How do you grip a protein surface that is rich in negative charge and offers little greasy area to bury? That is the problem posed by this site on a Knr4/Smi1-like domain-containing protein, where aspartates and glutamates surround glycine-containing loops. Polar groups like these are comfortable in water, so a binder has to replace the hydrogen bonds it displaces.

The target sequence: MNYSQVEQFIKENVEDDDFTGRISIEKINEIQESLNVKLPESYKWFLKNYGAGGIYGVDILGHGKVSPRVVTVTENYRNHYGLIDGIVVIEYVDEFSYCLDTNKMEGGECPVILWENQEDYGRTVADNFLYFFMEELEESKENWEEDEDWEDEE

The starting design, a 67-residue minibinder: NEKLKLLEEALMKLEIAKEEVLKEDVSDDDDEGGSPRERRYKKRRKINELEDKIDYFKREIEELRQQ

Backbone model:
Amino acid sequence: MNYSQVEQFIKENVEDDDFTGRISIEKINEIQESLNVKLPESYKWFLKNYGAGGIYGVDILGHGKVSPRVVTVTENYRNHYGLIDGIVVIEYVDEFSYCLDTNKMEGGECPVILWENQEDYGRTVADNFLYFFMEELEESKENWEEDEDWEDEE
Amino acid sequence: NEKLKLLEEALMKLEIAKEEVLKEDVSDDDDEGGSPRERRYKKRRKINELEDKIDYFKREIEELRQQ
């Protein structure tokens, strides 16, 4: 899937406040400087066009309405959970997180990994952010629609 | 110093609001229904919005204290 396919998916499904909105290249540079990383091109595309958020239960960290949430969360993980440098937390659930492994940057992209406070950073779930994001959006839409079909009135 | 007290009060109110959302049954604000997945997602979004503001006020307070 390419950028246009993801953009069309979002355009057809987005509602108000699903995303925090575009941020400038200066803000993206500030995020990179704060975390001391080079971000992959596909995640920078996401920041530039959407900021943070998602649809159908997808909730990608980036820049919130007033603060750079991806920086704050990643720094917290480094300070309190032993996350190594170069790893960027882009989505979290109670017991695990999805992260960019910028230590494995190749051709302007890096893998997305699953991390739940272990020393192993080899649990790759996608070769790059764009593929990860597209798969999450599609899978989450299916799950969201199935839950609506099965919902009881009790 | 007056500005600092106002910022600290705002931060405290945000932290209290976050605690109240964490305590909520996932159905309290969305009595109109929705799946368990949707209700958990909406709660997570409320928390994230509060965290965004909390981070902002913490940064403002830190900057003011360093003056």

The binder meets the target with its second helix and the loop just before it. Every substitution below is in the binder, and each variant is built on the current lead, the best design so far. All structures and effects come from a model that predicts and rates the interface; none is measured.

## Variant 1: two leucines

Q: What happens with Glu38 to Leu and Asp52 to Leu, both in the helix?

A: Predicted affinity falls sharply, and no reliable pose emerges. In the starting design, Glu38 rests against the target's Trp144, while Asp52 hydrogen-bonds to the target backbone at Lys65, Val66 and Ser67. A leucine side chain cannot make such bonds, though either substitution could be responsible.

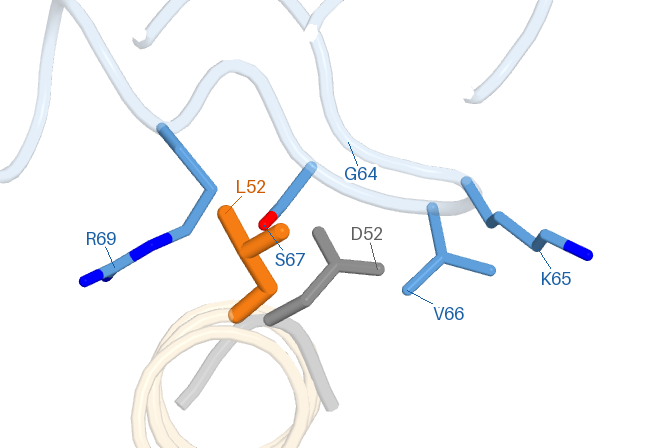
Asp52 to Leu, overlaid on the earlier pose, with the old side chain gray, the new one orange and target residues, including Lys65, Val66 and Ser67, blue. Throughout, dashed lines are the polar contacts of just the one model drawn; only those that persist from model to model count as bonds in the text.

## Variant 2: positions 44 and 56

Q: How does the helix take Arg44 to Ile with Tyr56 to Trp?

A: The pair is strongly disfavored by the calculation, which cannot place the binder confidently. Isoleucine cannot reproduce Arg44's salt bridge to the target's Asp59, and tryptophan adds bulk where Tyr56 meets the target's Val66. Either may matter.

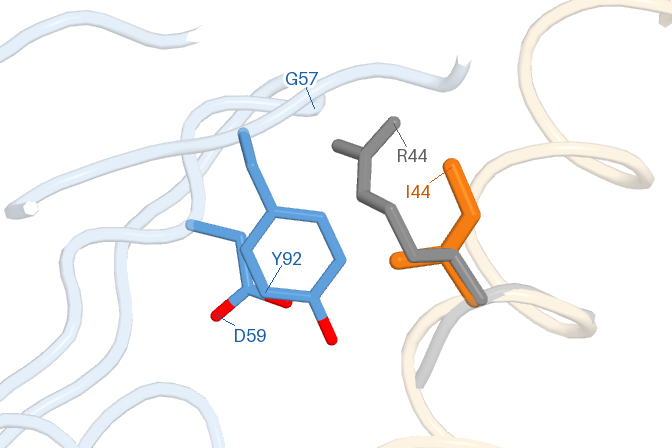
Arg44 to Ile, overlaid on the earlier pose near target Gly57, Asp59 and Tyr92.

## Variant 3: one methyl group

Q: What does Ser35 to Thr do in the binder's loop?

A: It is predicted to stabilize the complex and becomes the current lead. Serine lies against the target's Asp147; threonine also reaches Glu148 and Glu151 on that target helix. The added methyl probably improves the fit while preserving a hydroxyl suited to polar surroundings.

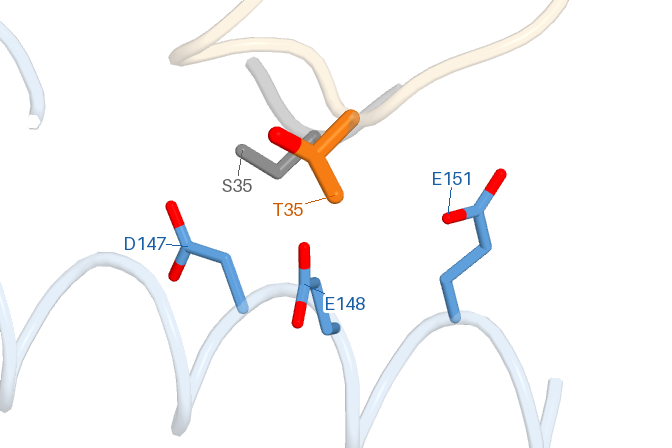
Ser35 to Thr beside target Asp147, Glu148 and Glu151.

## Variant 4: positions 38 and 53

Q: What about Glu38 to Asp with Lys53 to Leu, along the helix?

A: This is expected to be a weaker binder. The shorter acid still touches the target's Trp144 but loses its hydrogen bond there, suggesting that reach matters. Binder residues Tyr41 and Arg45 also lose bonds to the target backbone. Position 53 only grazes the target's Val66, before and after.

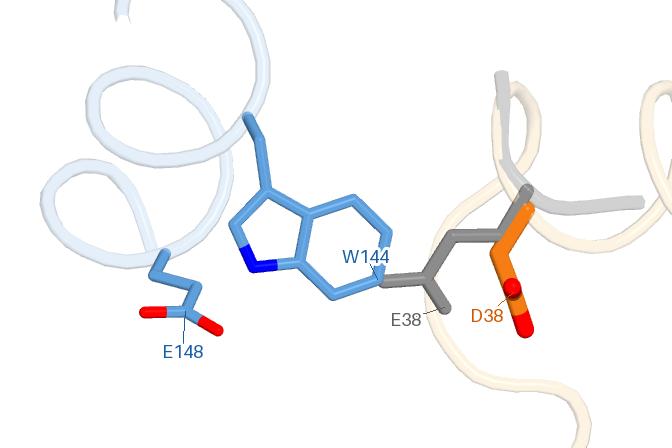
Glu38 to Asp near target Trp144 and Glu148.

## Variant 5: a charge reversal

Q: What follows from Arg37 to Glu, early in the helix?

A: Predicted affinity falls. Arginine lies along the target's Asn143, Trp144 and Asp147, forming a salt bridge with the last. Glutamate keeps only the tryptophan contact, plausibly because the aspartate now repels it.

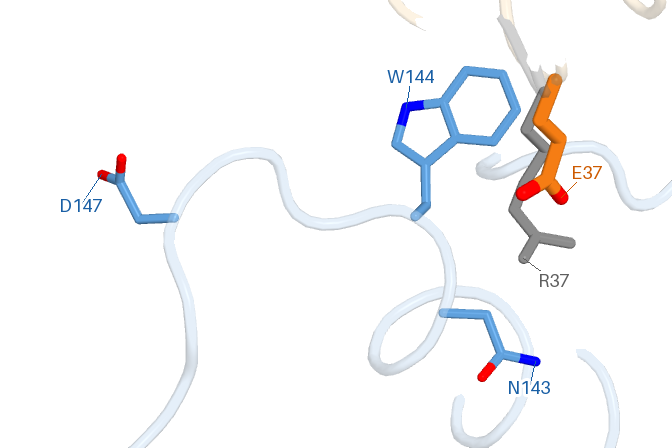
Arg37 to Glu with target Asn143, Trp144 and Asp147.

## Variant 6: the middle of the helix

Q: How do Arg45 to His and Asn48 to Asp fare together?

A: They are predicted to destabilize the complex. Arg45 hydrogen-bonds to the target backbone at Asp17, Asp18 and Gly54, whereas the shorter histidine scarcely reaches the first of these. Position 48 trades a hydrogen bond to the target's Asp59 for a close approach of like charges. This variant cannot separate the two effects.

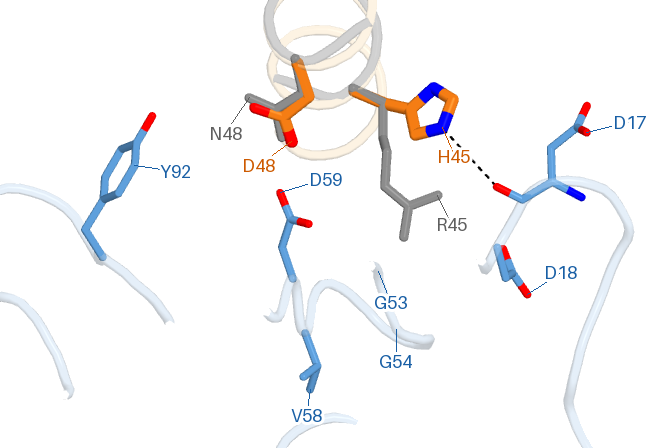
Arg45 to His and Asn48 to Asp near target Asp17, Asp18, Gly54 and Asp59.

## Variant 7: two arginines

Q: What comes of Arg37 to Lys and Arg59 to Tyr, far apart on the helix?

A: A much weaker binder is expected, with no dependable pose. Lysine keeps the charge that pairs with the target's Asp147 but lacks arginine's broad hydrogen-bonding tip. Tyrosine may not mimic Arg59, which touches the target's Pro68 and hydrogen-bonds to its Thr72.

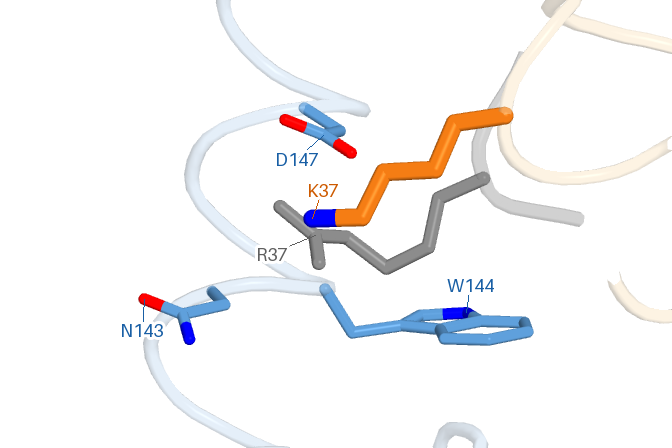
Arg37 to Lys, overlaid on the earlier pose beside target Asn143, Trp144 and Asp147.

## Variant 8: moving a ring

Q: What if Tyr41 to Leu accompanies Arg44 to Tyr, one helical turn away?

A: Predicted affinity drops steeply, and the binding geometry becomes uncertain. In the current lead, Tyr41 hydrogen-bonds to the target backbone at Gly54 and Val58, and Arg44 pairs with the target's Asp59. Removing a hydroxyl from one position and a charge from the other probably disrupts this network.

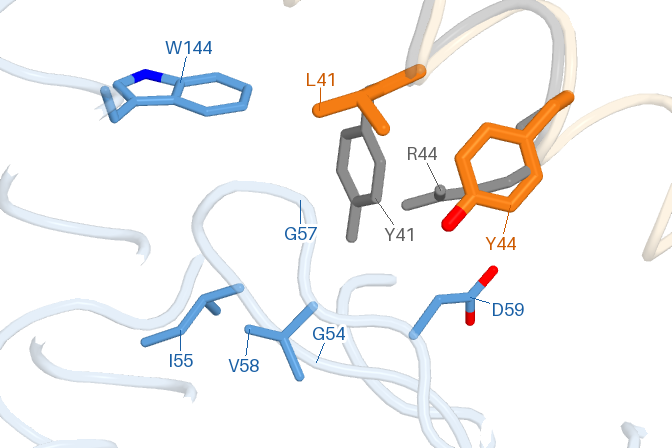
Tyr41 to Leu and Arg44 to Tyr, overlaid on the earlier pose near target Gly54, Val58, Asp59 and Trp144.

## Variant 9: removing two charges

Q: How does the helix respond to Glu51 to Ala and Asp52 to Asn?

A: The calculation heavily disfavors them and finds no convincing pose. Alanine cannot keep Glu51's salt bridge to the target's Arg69. Asparagine swaps one of Asp52's acceptor oxygens for a donor, which may suit the backbone NH groups of the target loop poorly.

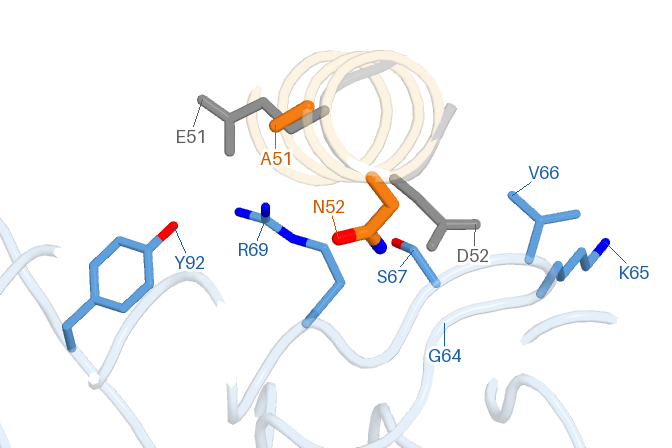
Asp52 to Asn and Glu51 to Ala, overlaid on the earlier pose near target Lys65, Val66, Ser67 and Arg69.

## Variant 10: two aspartates

Q: What do Asn48 to Asp and Glu51 to Asp do in mid-helix?

A: Predicted affinity rises, and both carry forward into the current lead. The contacts do not explain why: Asp48 gives up a hydrogen bond to sit near the target's like-charged Asp59, and Asp51 merely brushes the target's Arg69, where glutamate makes a salt bridge.

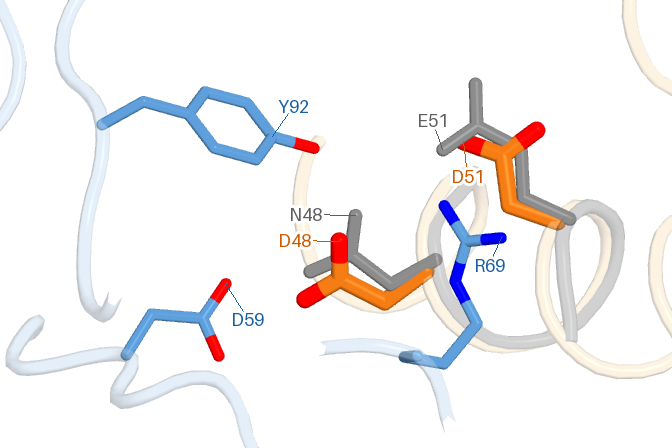
Asn48 to Asp and Glu51 to Asp with target Asp59, Arg69 and Tyr92.

## Variant 11: positions 34 and 41

Q: What about Gly34 to Leu in the loop, with Tyr41 to Met in the helix?

A: The pair is predicted to destabilize the complex greatly. Methionine still touches the target's Gly57 and Trp144 but loses tyrosine's hydrogen bonds to the target backbone, suggesting that packing alone is insufficient. Leu34 finds no consistent partner, though replacing glycine could also restrict the loop.

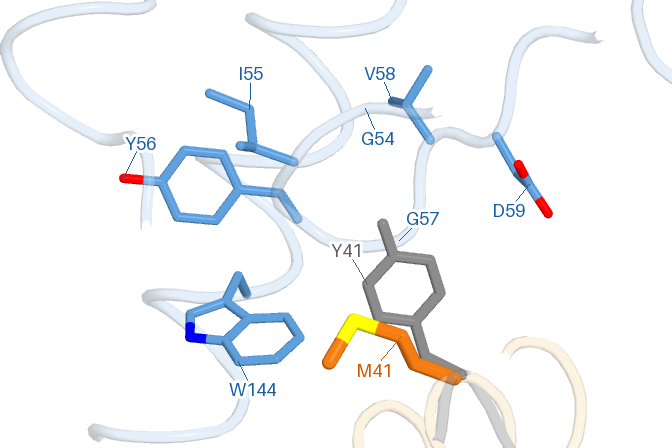
Tyr41 to Met among target Gly54, Gly57, Val58 and Trp144.

## Variant 12: position 38 alone

Q: What does Glu38 to Leu do by itself?

A: Predicted affinity falls a long way. Leucine stays against the target's Trp144 and removes a like charge near its Glu148, but the hydrogen bond to the tryptophan disappears. The binder's Tyr41 also loses its bonds to the target backbone, so glutamate may help seat this whole stretch of helix.

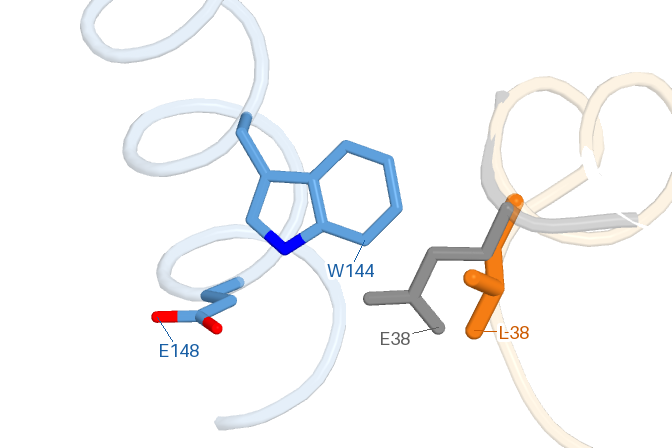
Glu38 to Leu beside target Trp144 and Glu148.

## Variant 13: close chemical relatives

Q: How are Glu38 to Gln and Arg45 to Lys received?

A: Together they are strongly disfavored by the calculation. Glutamine touches the target's Trp144 without hydrogen-bonding to it. Lysine bonds to the target backbone only at Asp18, where arginine also reaches Asp17. The exact end group appears to matter at one or both positions.

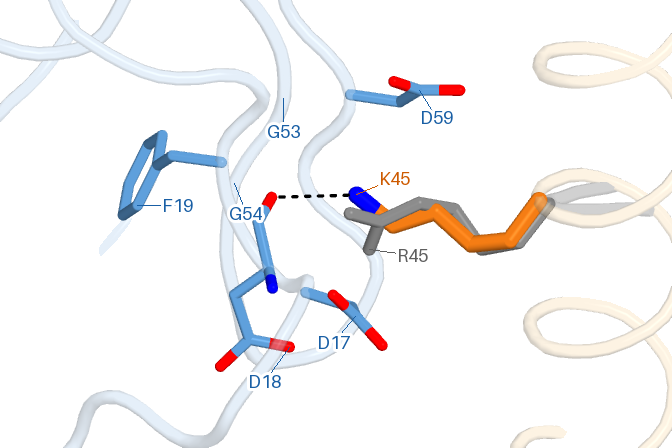
Arg45 to Lys near target Asp17, Asp18 and Gly54.

## Variant 14: positions 35 and 48

Q: What happens when Thr35 to Ser and Asp48 to Asn restore two starting residues?

A: The result is expected to be a weaker binder. Asn48 regains its hydrogen bond to the target's Asp59, and Ser35 exchanges packing against the target's Glu151 for a backbone hydrogen bond. The lost packing may outweigh those new bonds.

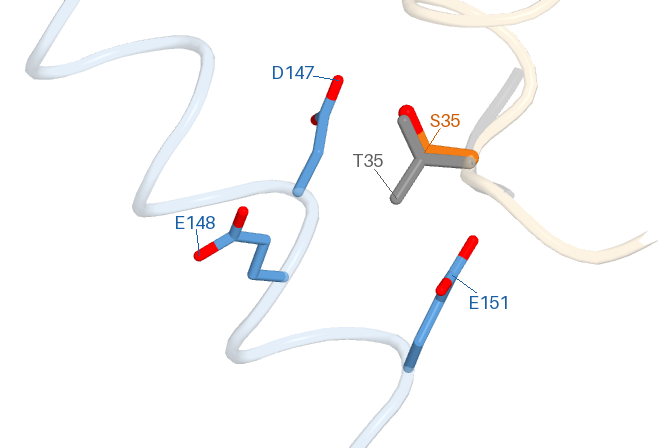
Thr35 to Ser with target Asp147, Glu148 and Glu151.

## Variant 15: a ring at position 52

Q: What is the effect of Asp52 to Tyr alone?

A: Predicted affinity plunges, leaving no trustworthy pose. The small aspartate nestles against the target loop from Gly64 to Ser67, where a bulky ring probably cannot fit or reproduce its hydrogen bonds. That reading also fits the paired variants carrying leucine or asparagine here.

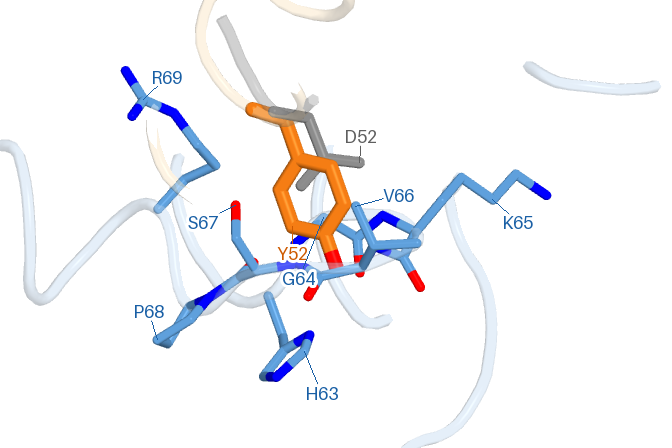
Asp52 to Tyr, overlaid on the earlier pose near target Gly64, Lys65, Val66 and Ser67.

## Variant 16: polar residues at 34 and 41

Q: How do Gly34 to Lys and Tyr41 to Asn compare with the current lead?

A: They are predicted to destabilize the complex. Lys34 makes no lasting contact, while Asn41 touches the target's Trp144 but loses tyrosine's bonds to the target backbone, probably for lack of reach. The contacts leave unclear why the penalty is milder than in the methionine variant.

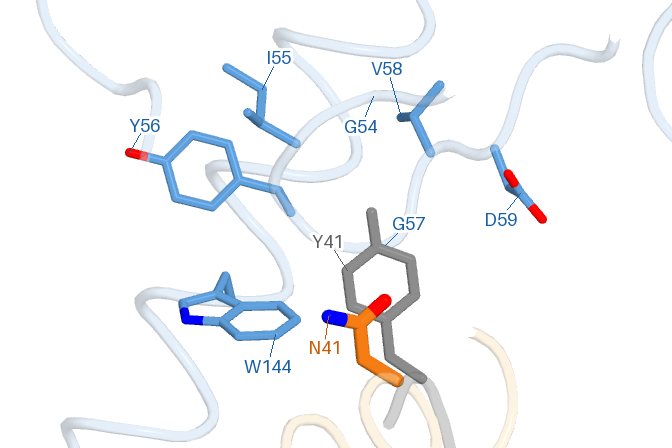
Tyr41 to Asn among target Gly54, Gly57, Val58 and Trp144.

## Variant 17: position 35 alone

Q: What does Thr35 to Ser do with the binder's Asp48 left in place?

A: It is disfavored by the calculation. Serine keeps contact with the target's Asp147 but not its Glu151, and the binder's Glu38 loses its hydrogen bond to the target's Trp144. This again points to a useful role for threonine's methyl group.

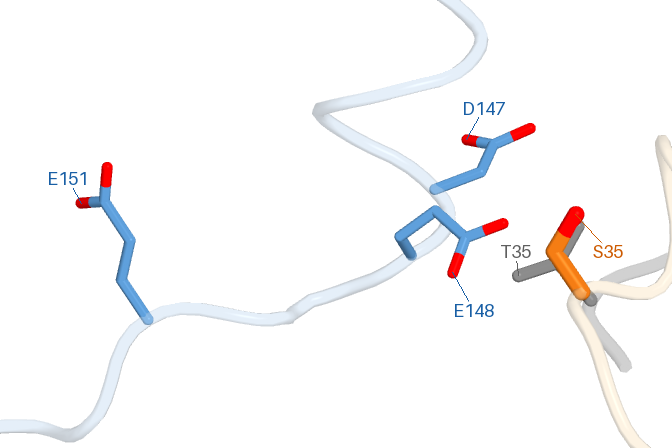
Thr35 to Ser beside target Asp147, Glu148 and Glu151.

## Variant 18: positions 36 and 53

Q: What about Pro36 to Leu at the start of the helix, with Lys53 to Trp farther along?

A: This is expected to be a stronger binder, and it becomes the current lead. Tryptophan settles against the target's Val66, which lysine only skims, plausibly covering nonpolar surface. Leu36 loses proline's faint touch on the target's Glu151 but may alter the helix, so neither substitution can take sole credit.

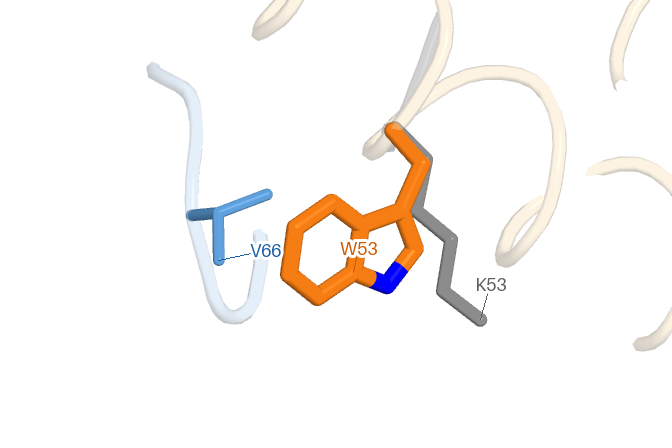
Lys53 to Trp beside target Val66.

## Variant 19: two asparagines

Q: What follows from Arg45 to Asn and Asp55 to Asn in the helix?

A: Predicted affinity falls sharply. Asn45, probably too short, loses arginine's hold on the target backbone. Asn55 keeps the target's Thr72 but loses aspartate's hydrogen bond to target Ser67 and salt bridge to target Arg69. The binder's Asp51 picks up that arginine, apparently without making up the loss.

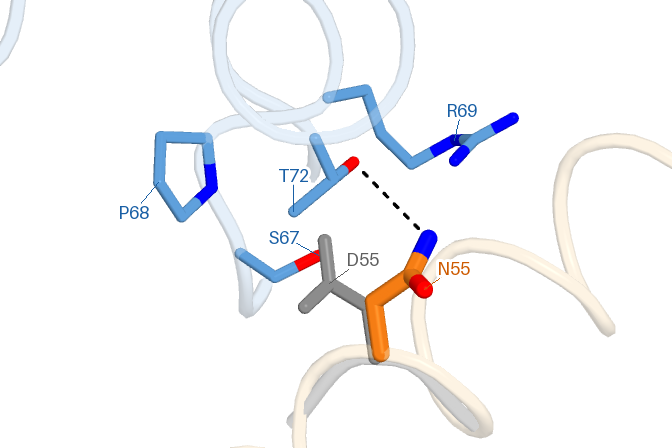
Asp55 to Asn with target Ser67, Pro68, Arg69 and Thr72.

## What this target wants

The best design is variant 18, with a predicted affinity far above that of the start. It carries Ser35 to Thr, Pro36 to Leu, Asn48 to Asp, Glu51 to Asp and Lys53 to Trp.

Its sequence: NEKLKLLEEALMKLEIAKEEVLKEDVSDDDDEGGTLRERRYKKRRKIDELDDWIDYFKREIEELRQQ

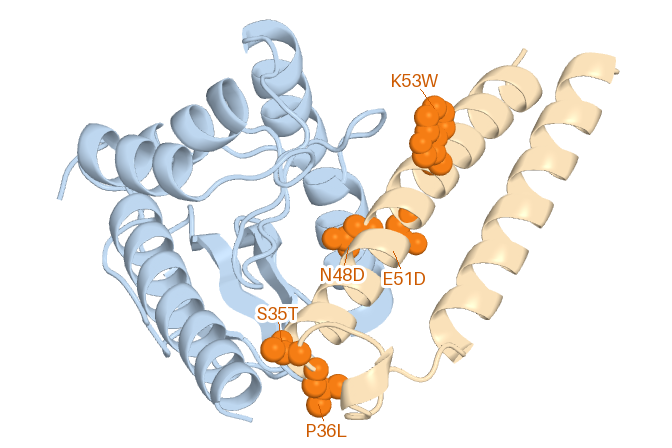
The whole final complex, with the target pale blue, the binder pale orange and side chains that differ from the start as orange spheres.

The predictions favor a helix whose polar side chains reach the target's exposed loop backbone: tyrosine at binder position 41, arginine at 45 and aspartate at 52. Against the target helix bearing Trp144 and Asp147, they favor threonine at 35, arginine at 37 and glutamate at 38. Single substitutions support the choices at 35, 37, 38 and 52, while the evidence for 41 and 45 comes from pairs.

Paired variants also suggest keeping the binder's Arg44 and Asp55 as salt-bridge partners for the target's Asp59 and Arg69, and the binder's Arg59 beside the target's Thr72. Tryptophan at 53 is favored together with leucine at 36, and aspartates at 48 and 51 are favored jointly, for unclear reasons.

The calculations argue against shortening the hydrogen-bonding anchors, replacing them with hydrophobic residues or reversing the charge at 37. On this acidic surface, they appear to reward side chains with the length and end group to meet a specific partner, even when that side chain is itself an acid.